# Shaping a nanobody against a HicA family toxin

A glutamate sat on a loop of the target, offering a negative charge right beside a patch of leucine and isoleucine side chains. The target was a HicA family addiction module toxin from the Patescibacteria group, and the binder was a nanobody. All structures here were predicted, and every verdict on binding was computed from them, with nothing measured.

Target sequence: MTRLPAITHREVIKAARKLGFLKDHQRGSHLVMRNPQNKLRVVIPIHAGRTLKKGTLKGILQDLEISTKDFVKLLKTKK

Starting nanobody: QVQLQESGGGLVQAGGSLRLSCAKSGRTVRLLRGGWFRQAPGKEREFVAAISLIIDSTNYADSVKGRFTILRDKGMNTAYLQMNSLEPEDTAVYYCAASTRMTGPRGSYGFWGQGTQVTVSS

Predicted structure:
Amino acid sequence: MTRLPAITHREVIKAARKLGFLKDHQRGSHLVMRNPQNKLRVVIPIHAGRTLKKGTLKGILQDLEISTKDFVKLLKTKK
Amino acid sequence: QVQLQESGGGLVQAGGSLRLSCAKSGRTVRLLRGGWFRQAPGKEREFVAAISLIIDSTNYADSVKGRFTILRDKGMNTAYLQMNSLEPEDTAVYYCAASTRMTGPRGSYGFWGQGTQVTVSS
């Protein structure tokens, strides 16, 4: 099992964009992103200066349909 | 429309090699995963190999591990399946496929080629 690193909302948003997600709207401190090509949806908590709780991050990765291992690799790609 | 077209199929003796190509044309779509499937007569289409187009990770069916390699040209819209140490049971129509999703079953592949015949004689 690959351990999840400490991750901020900024890094999650960046990864989601690489996967084809675009910002849809924000409800308070929660950003909704959608992938127009396959209709997938993810909700990302926006908390400046904090990392995401591991359970929250796990749920986000499930909605992005990406494994922890591949997510870590995706963060290291330039494009 | 996105169009996929396989090439490189043919007849080869057991123990031989073939390289299949999958060319993509048509409108721009953000594809995250490419795959190869095959279908022998009287059987269901089965998974052969897949590659993540964004992180270049690969996975293979157990029956082809060590013999088949999926490759791609990042500068071109072309993917390849290198097939070595071919066996008569590899005889099938081979299909390339593509998906906008990082994971998922055969049904998650929304784009398919028309297939190319590979025949391996003993």
């Amino acid at each position: 099992m690959t351990r999840l690193p400490a991750i901020t909302h900024r890094e999650v948003i960046k990864a989601a964009r690489k996967l084809g997600f675009l910002k849809d709207h924000q409800r308070g401190s929660h950003l909704v992103m959608r992938n127009p090509q396959n209709k997938l949806r993810v909700v990302i908590p926006i908390h400046a200066g904090r990392t995401l709780k591991k359970g929250t991050l796990k749920g986000i990765l499930q909605d992005l349909e990406i494994s922890t291992k591949d997510f870590v690799k995706l963060l290291k790609t330039k494009k | 429309q996105v169009q996929l077209q396989e090439s490189g199929g043919g007849l080869v003796q057991a123990g031989g090699s073939l390289r299949l190509s999958c060319a993509k044309s048509g409108r721009t779509v953000r594809l995250l995963r490419g795959g190869w499937f095959r279908q022998a007569p009287g059987k269901e289409r089965e998974f052969v190999a897949a590659i993540s187009l964004i992180i270049d990770s690969t996975n293979y069916a157990d029956s082809v591990k060590g013999r088949f390699t999926i490759l791609r040209d990042k500068g071109m819209n072309t993917a390849y399946l290198q097939m070595n140490s071919l066996e008569p049971e590899d005889t099938a129509v081979y299909y390339c496929a593509a998906s906008t999703r990082m994971t998922g079953p055969r049904g998650s592949y929304g784009f398919w080629g028309q297939g190319t015949q590979v025949t391996v004689s003993s």

Numbering runs sequentially along each chain, without an antibody scheme. Swaps always refer to the nanobody, and each round was built on, and compared with, the best design so far.

In the starting model, the nanobody's CDR1 loop lay against the target's K18, L19 and Q37. CDR2 leaned on the helix bearing D70, K73 and L74, while CDR3 reached N38, L40, I66 and that glutamate, E65.

## Round 1

S57N changed a CDR2 serine that grazed the target's D70 and K73. R101W replaced a CDR3 arginine that rested on L40 and formed a salt bridge with E65. Predicted affinity was far lower, and no reliable binding pose emerged. Tryptophan cannot supply a positive charge, so losing the bridge was a plausible cause.

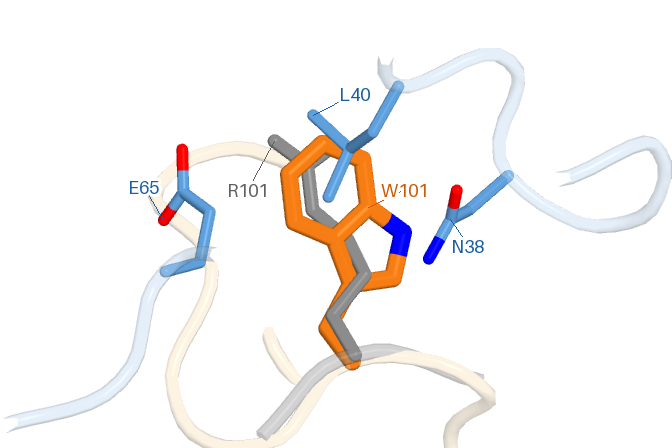
R101W near target N38, L40 and E65, with the old side chain gray, the new one orange and target residues blue. Throughout, dashed lines are the polar contacts of just the one model drawn; the discussion ignores those that don't recur across predictions.

## Round 2

V29T altered a CDR1 valine that brushed the target's Q37. In CDR2, I55Y replaced an isoleucine nestled against D70, K73 and L74, and S57W enlarged the nearby serine. The variant came out far behind in the prediction, with no dependable placement. Two big aromatic rings may have crowded the helix.

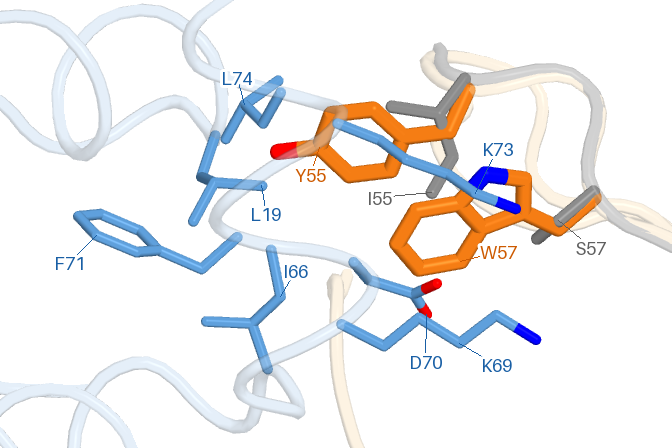
I55Y and S57W overlaid on the earlier pose, near target D70, K73 and L74.

## Round 3

R30Q shortened a CDR1 arginine that lay on the target's K18 and hydrogen-bonded to its backbone. In CDR3, T100L replaced a threonine resting on Q37, and T103S trimmed one that skimmed E65. Predicted affinity rose, and all three swaps were kept.

Q30 bonded to the target backbone at both K18 and G20, and S103 to the backbone of E65. L100 still lay on Q37 and kept its main-chain bond to N38. Removing a positive charge beside a lysine may have helped, though no swap was tested alone.

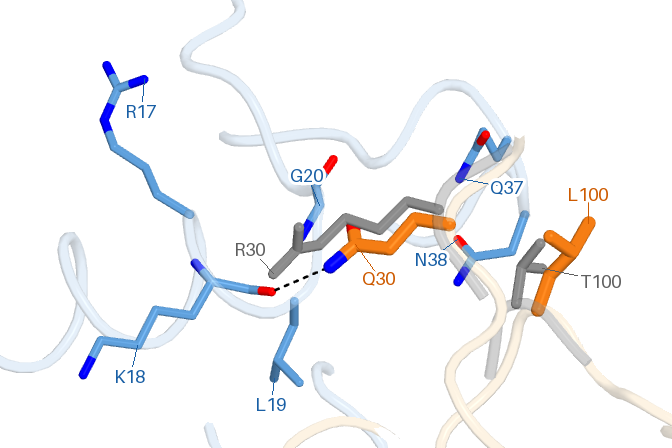
R30Q and T100L near target K18, G20, Q37 and N38.

## Round 4

T28P in CDR1 and S52I in CDR2 changed residues with no lasting hold on the target. This pair came out ahead in the prediction and was carried forward. P28 just reached the target's Q37, and I52 just reached D70. Such light contacts explained little, although proline might have stiffened its loop.

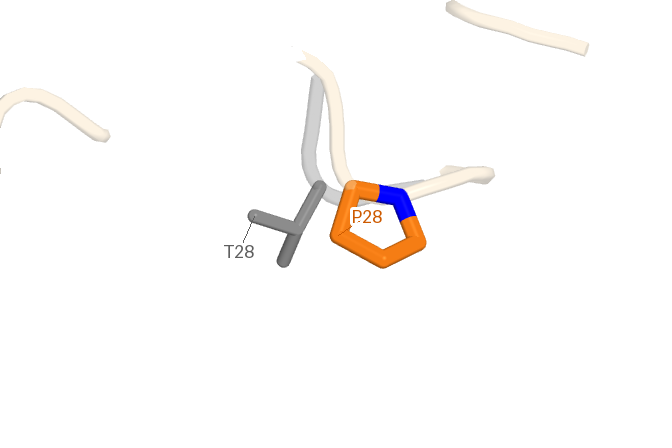
T28P, with no target residue close enough to draw.

## Round 5

Q30H replaced the glutamine bonded to the target's K18 and G20, and I52W the isoleucine grazing D70. L100Y changed the leucine on Q37, and M102W a CDR3 methionine lying against L19, E65 and I66. Predicted affinity was lower.

Y100 gained a hydrogen bond to the target's Q37, and W102 one to D70. But H30 lost the glutamine's bonds, W52 found no steady partner, and the nanobody's V29 slipped off Q37. The new bonds apparently did not make up for these losses.

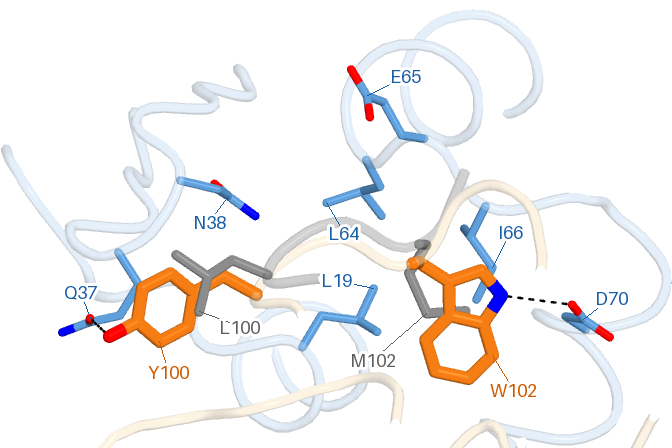
M102W and L100Y near target L19, Q37, N38, I66 and D70.

## Round 6

L100I reshaped the leucine on the target's Q37, and S103N lengthened the serine, by then only brushing E65. The prediction was essentially unchanged, so neither was adopted. I100 leaned on both Q37 and N38 and preserved the main-chain bond, while N103 settled against E65. Both positions seemed to tolerate modest changes.

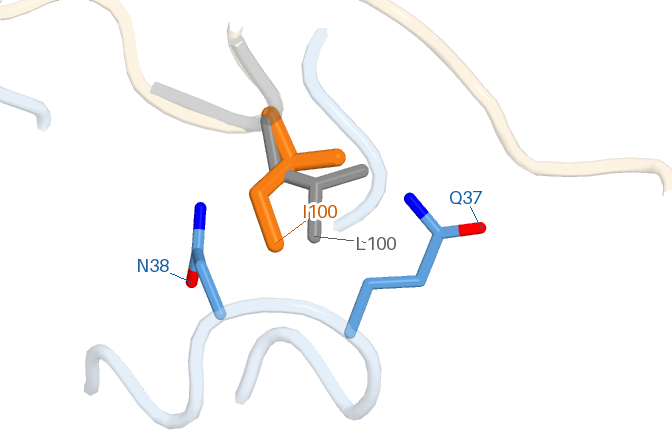
L100I beside target Q37 and N38.

## Round 7

I54L changed a CDR2 isoleucine touching the target's L74 and K79, and M102L the methionine on L19, E65 and I66. G110I altered a CDR3 glycine with no stable contact. The variant finished about level in the prediction and was set aside.

L54 bridged the target's L19 and L74, L102 kept the methionine's partners, and I110 engaged nothing. The nanobody's S57 gained a hydrogen bond to D70 while V29 lost Q37, so gains and losses may have cancelled.

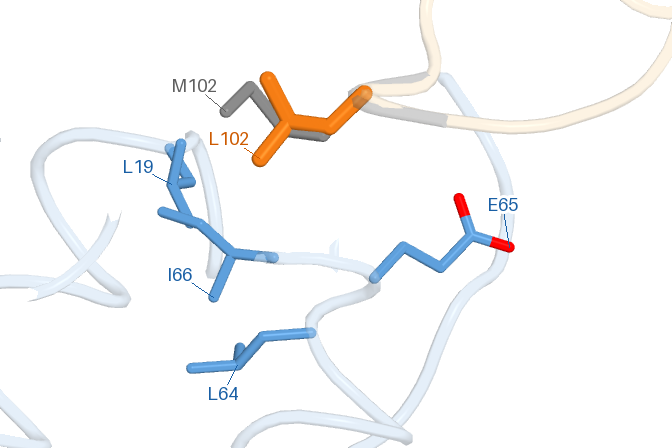
M102L among target L19, L64, E65 and I66.

## Round 8

I52V shortened the isoleucine grazing the target's D70, and I55D put an acid where isoleucine had met D70, K73 and L74. R101T removed the arginine that touched N38 and paired with E65. Predicted affinity dropped sharply.

The nanobody adopted a different pose, with V52 and D55 out of steady contact and T101 only skimming D70. Losing a hydrophobic contact and the salt bridge together probably undid the original fit.

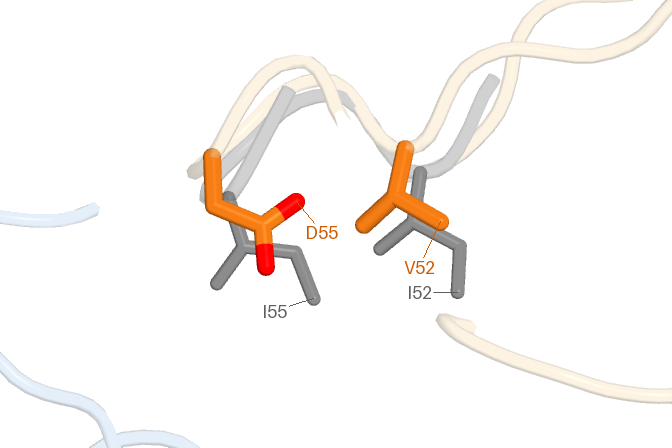
I55D and I52V with the two binders superimposed, and no target residue close enough to draw.

## Round 9

L32Y enlarged a CDR1 leucine lightly touching the target's L19 and N38, and L100F replaced the leucine on Q37. The prediction put this variant far behind.

Y32 hydrogen-bonded to the target's N35 and the backbone of L19, and S103 regained its bond to E65. However, F100 left Q37 for N38, V29 also lost Q37, and Q30 lost its bond to K18. The rings may have pushed CDR1 out of position.

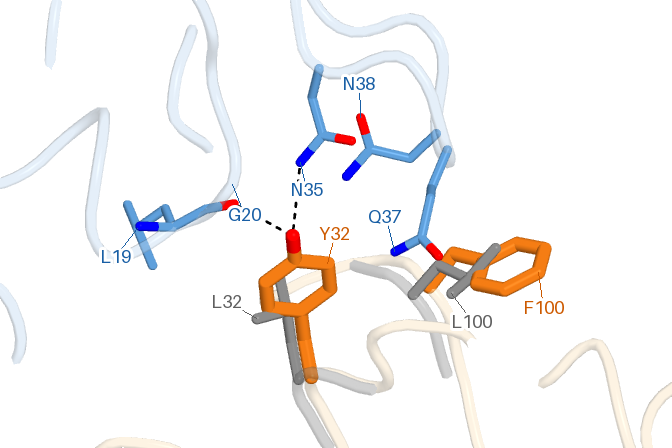
L32Y and L100F near target L19, N35, Q37 and N38.

## Round 10

I54L and M102L returned, again replacing the isoleucine on the target's L74 and K79 and the methionine on L19, E65 and I66. With them came L31I in CDR1 and D56A in CDR2, both at positions without steady contacts. Predicted affinity was higher, and all four were kept.

The two leucines made the same contacts as in round 7, and S57 again bonded to the target's D70, but this time V29 held on to Q37. Neither I31 nor A56 engaged the target, so any benefit from them, or from leaving G110 alone, was presumably indirect.

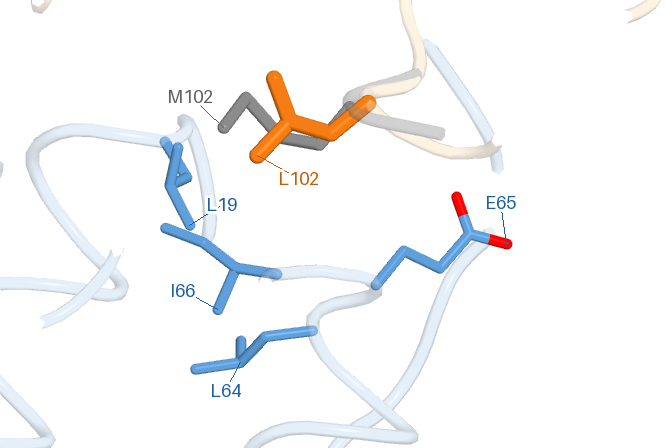
M102L beside target L19, L64, E65 and I66.

## Round 11

V29I and L100E changed two residues resting on the target's Q37. R101Y replaced the arginine spanning N38, L40 and E65, and S103A the serine against E65. The result fell far behind in the prediction, without a trustworthy pose. CDR3 had traded a positive charge for a negative one near E65, a likely mismatch.

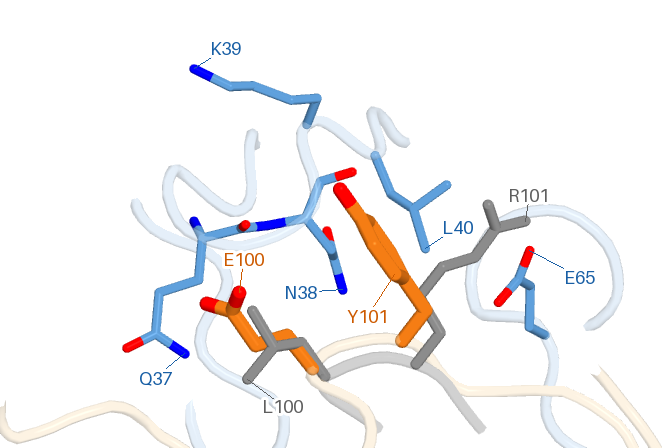
R101Y and L100E overlaid on the earlier pose, near target Q37, N38, L40 and E65.

## Round 12

V29N made the valine on the target's Q37 polar, S57Q lengthened the serine bonded to D70, and R101L replaced the arginine paired with E65. Predicted affinity was much lower, and the model could not place the nanobody with confidence. Leucine might mimic arginine's greasy stem against L40, but it could not form the salt bridge.

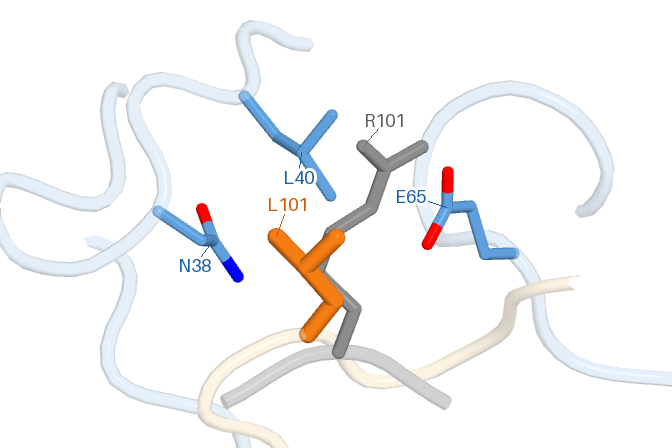
R101L overlaid on the earlier pose, near target N38, L40 and E65.

## Round 13

V29S changed the valine on the target's Q37, and I52K the isoleucine now resting on D70. L54D and I55D replaced the CDR2 pair covering L19, D70, K73 and L74. This combination came out far behind in the prediction, with no convincing complex. Burying aspartates against leucines, close to the acidic D70, was probably costly.

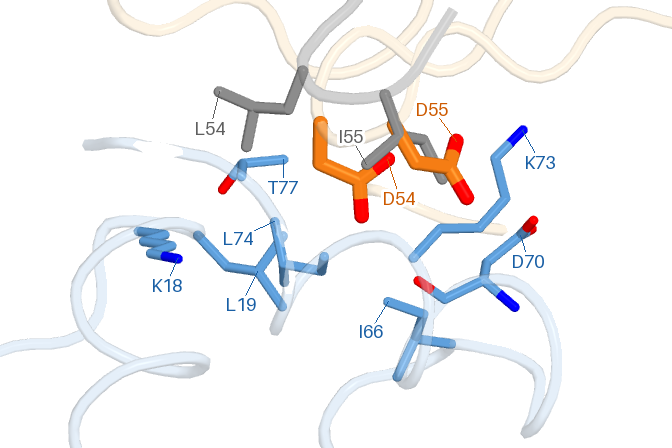
L54D and I55D overlaid on the earlier pose, near target L19, D70, K73 and L74.

## Round 14

L32M changed a leucine on the target's L19, and I52D the isoleucine on D70. L102Y replaced the leucine against L19, E65 and I66, and S103Y the serine beside E65. Predicted affinity fell steeply, and the pose was uncertain. Repulsion between D52 and the target's D70, or crowding by the tyrosines, could have been responsible.

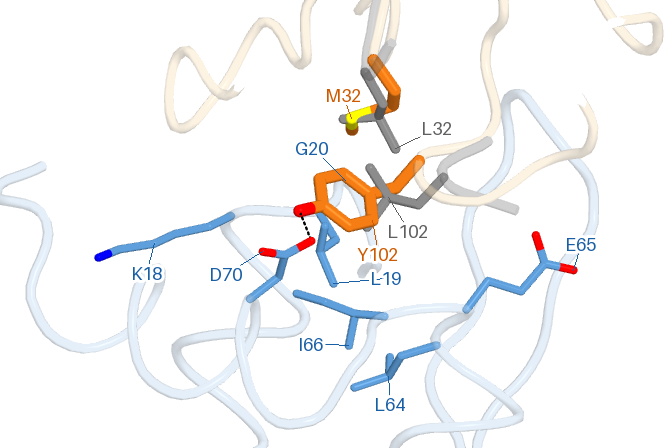
L102Y and L32M near target L19, E65, I66 and D70.

## Round 15

V29N again changed the valine on the target's Q37, while L32I and L54Y replaced leucines touching L19 and, for L54, also L74. The variant trailed badly in the prediction and had no reliable pose. Tyrosine may have been too large for the space between the target's leucines, though the other swaps could also have mattered.

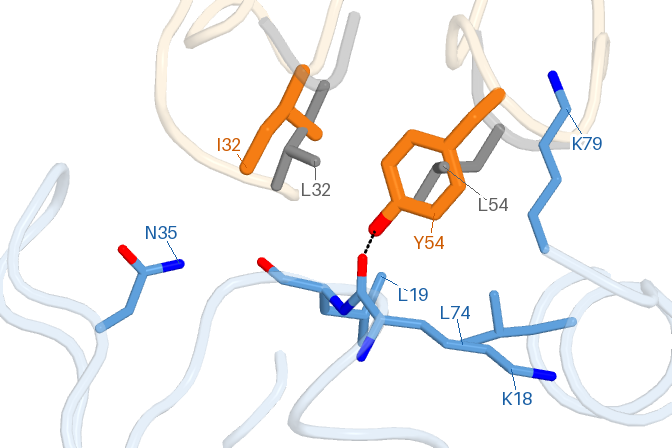
L54Y and L32I near target K18, L19 and L74.

## Round 16

I31L, A56G and, in CDR3, P105R changed residues with no steady target contact, while S103N replaced the serine against E65. Predicted affinity stayed about the same, and the swaps were not kept. N103 lay on the target's E65, as in round 6, and the others remained unengaged, which probably explained the tie.

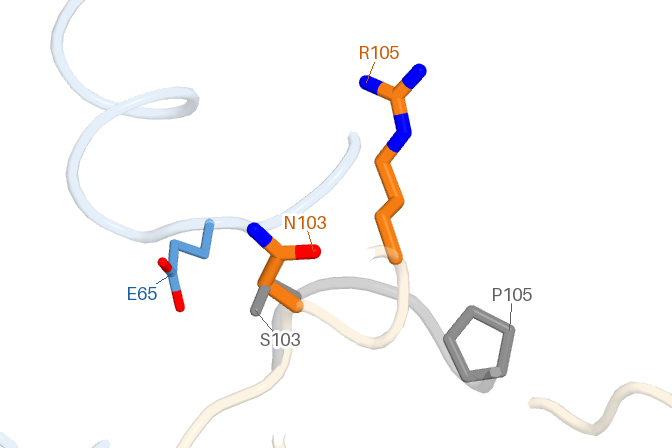
S103N and P105R with target E65.

## Round 17

Q30L replaced the glutamine bonded to the target's K18, and L54W the leucine between L19 and L74. R101K changed E65's salt-bridge partner, and L102K the leucine against L19, E65 and I66. The prediction left this variant far behind, with no credible pose. A lost hydrogen bond, a bulky ring and a charge in the hydrophobic patch were all suspects, so whether lysine could serve at 101 remained open.

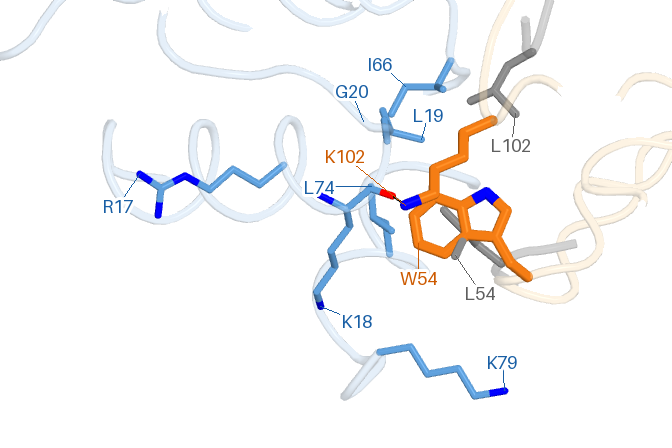
L54W and L102K near target L19, I66 and L74.

## The best design and what the target wants

The round 10 design was the best overall, with a confidently modelled interface and far higher predicted affinity than the start. It carried T28P, R30Q, L31I, S52I, I54L, D56A, T100L, M102L and T103S.

Final nanobody: QVQLQESGGGLVQAGGSLRLSCAKSGRPVQILRGGWFRQAPGKEREFVAAIILLIASTNYADSVKGRFTILRDKGMNTAYLQMNSLEPEDTAVYYCAASLRLSGPRGSYGFWGQGTQVTVSS

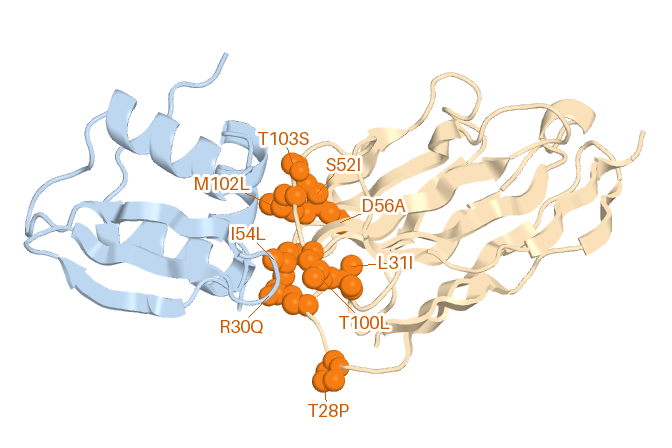
The final complex, with the target pale blue, the nanobody pale orange and changed side chains as orange spheres.

Because swaps came in groups, the lessons for single positions are inferences. The predictions favored medium-sized aliphatic side chains over the target's L19, I66 and L74, supplied by the nanobody's L32, L54, I55 and L102. They also favored arginine at 101, paired with the target's E65, since every variant lacking it fell far behind.

Around that core, the predictions favored glutamine at 30 to bond with the target's K18 backbone, and valine at 29 with leucine or isoleucine at 100 to cover Q37. Isoleucine at 52 and serine at 57 suited the surface around D70, and serine or asparagine at 103 fitted beside E65.

The predictions argued against acids at nanobody positions 52, 54 and 55, and against aromatic rings at the interface, even when those rings added hydrogen bonds. What they favored was compact hydrophobic packing, with the salt bridge and the bonds to the target's backbone left intact.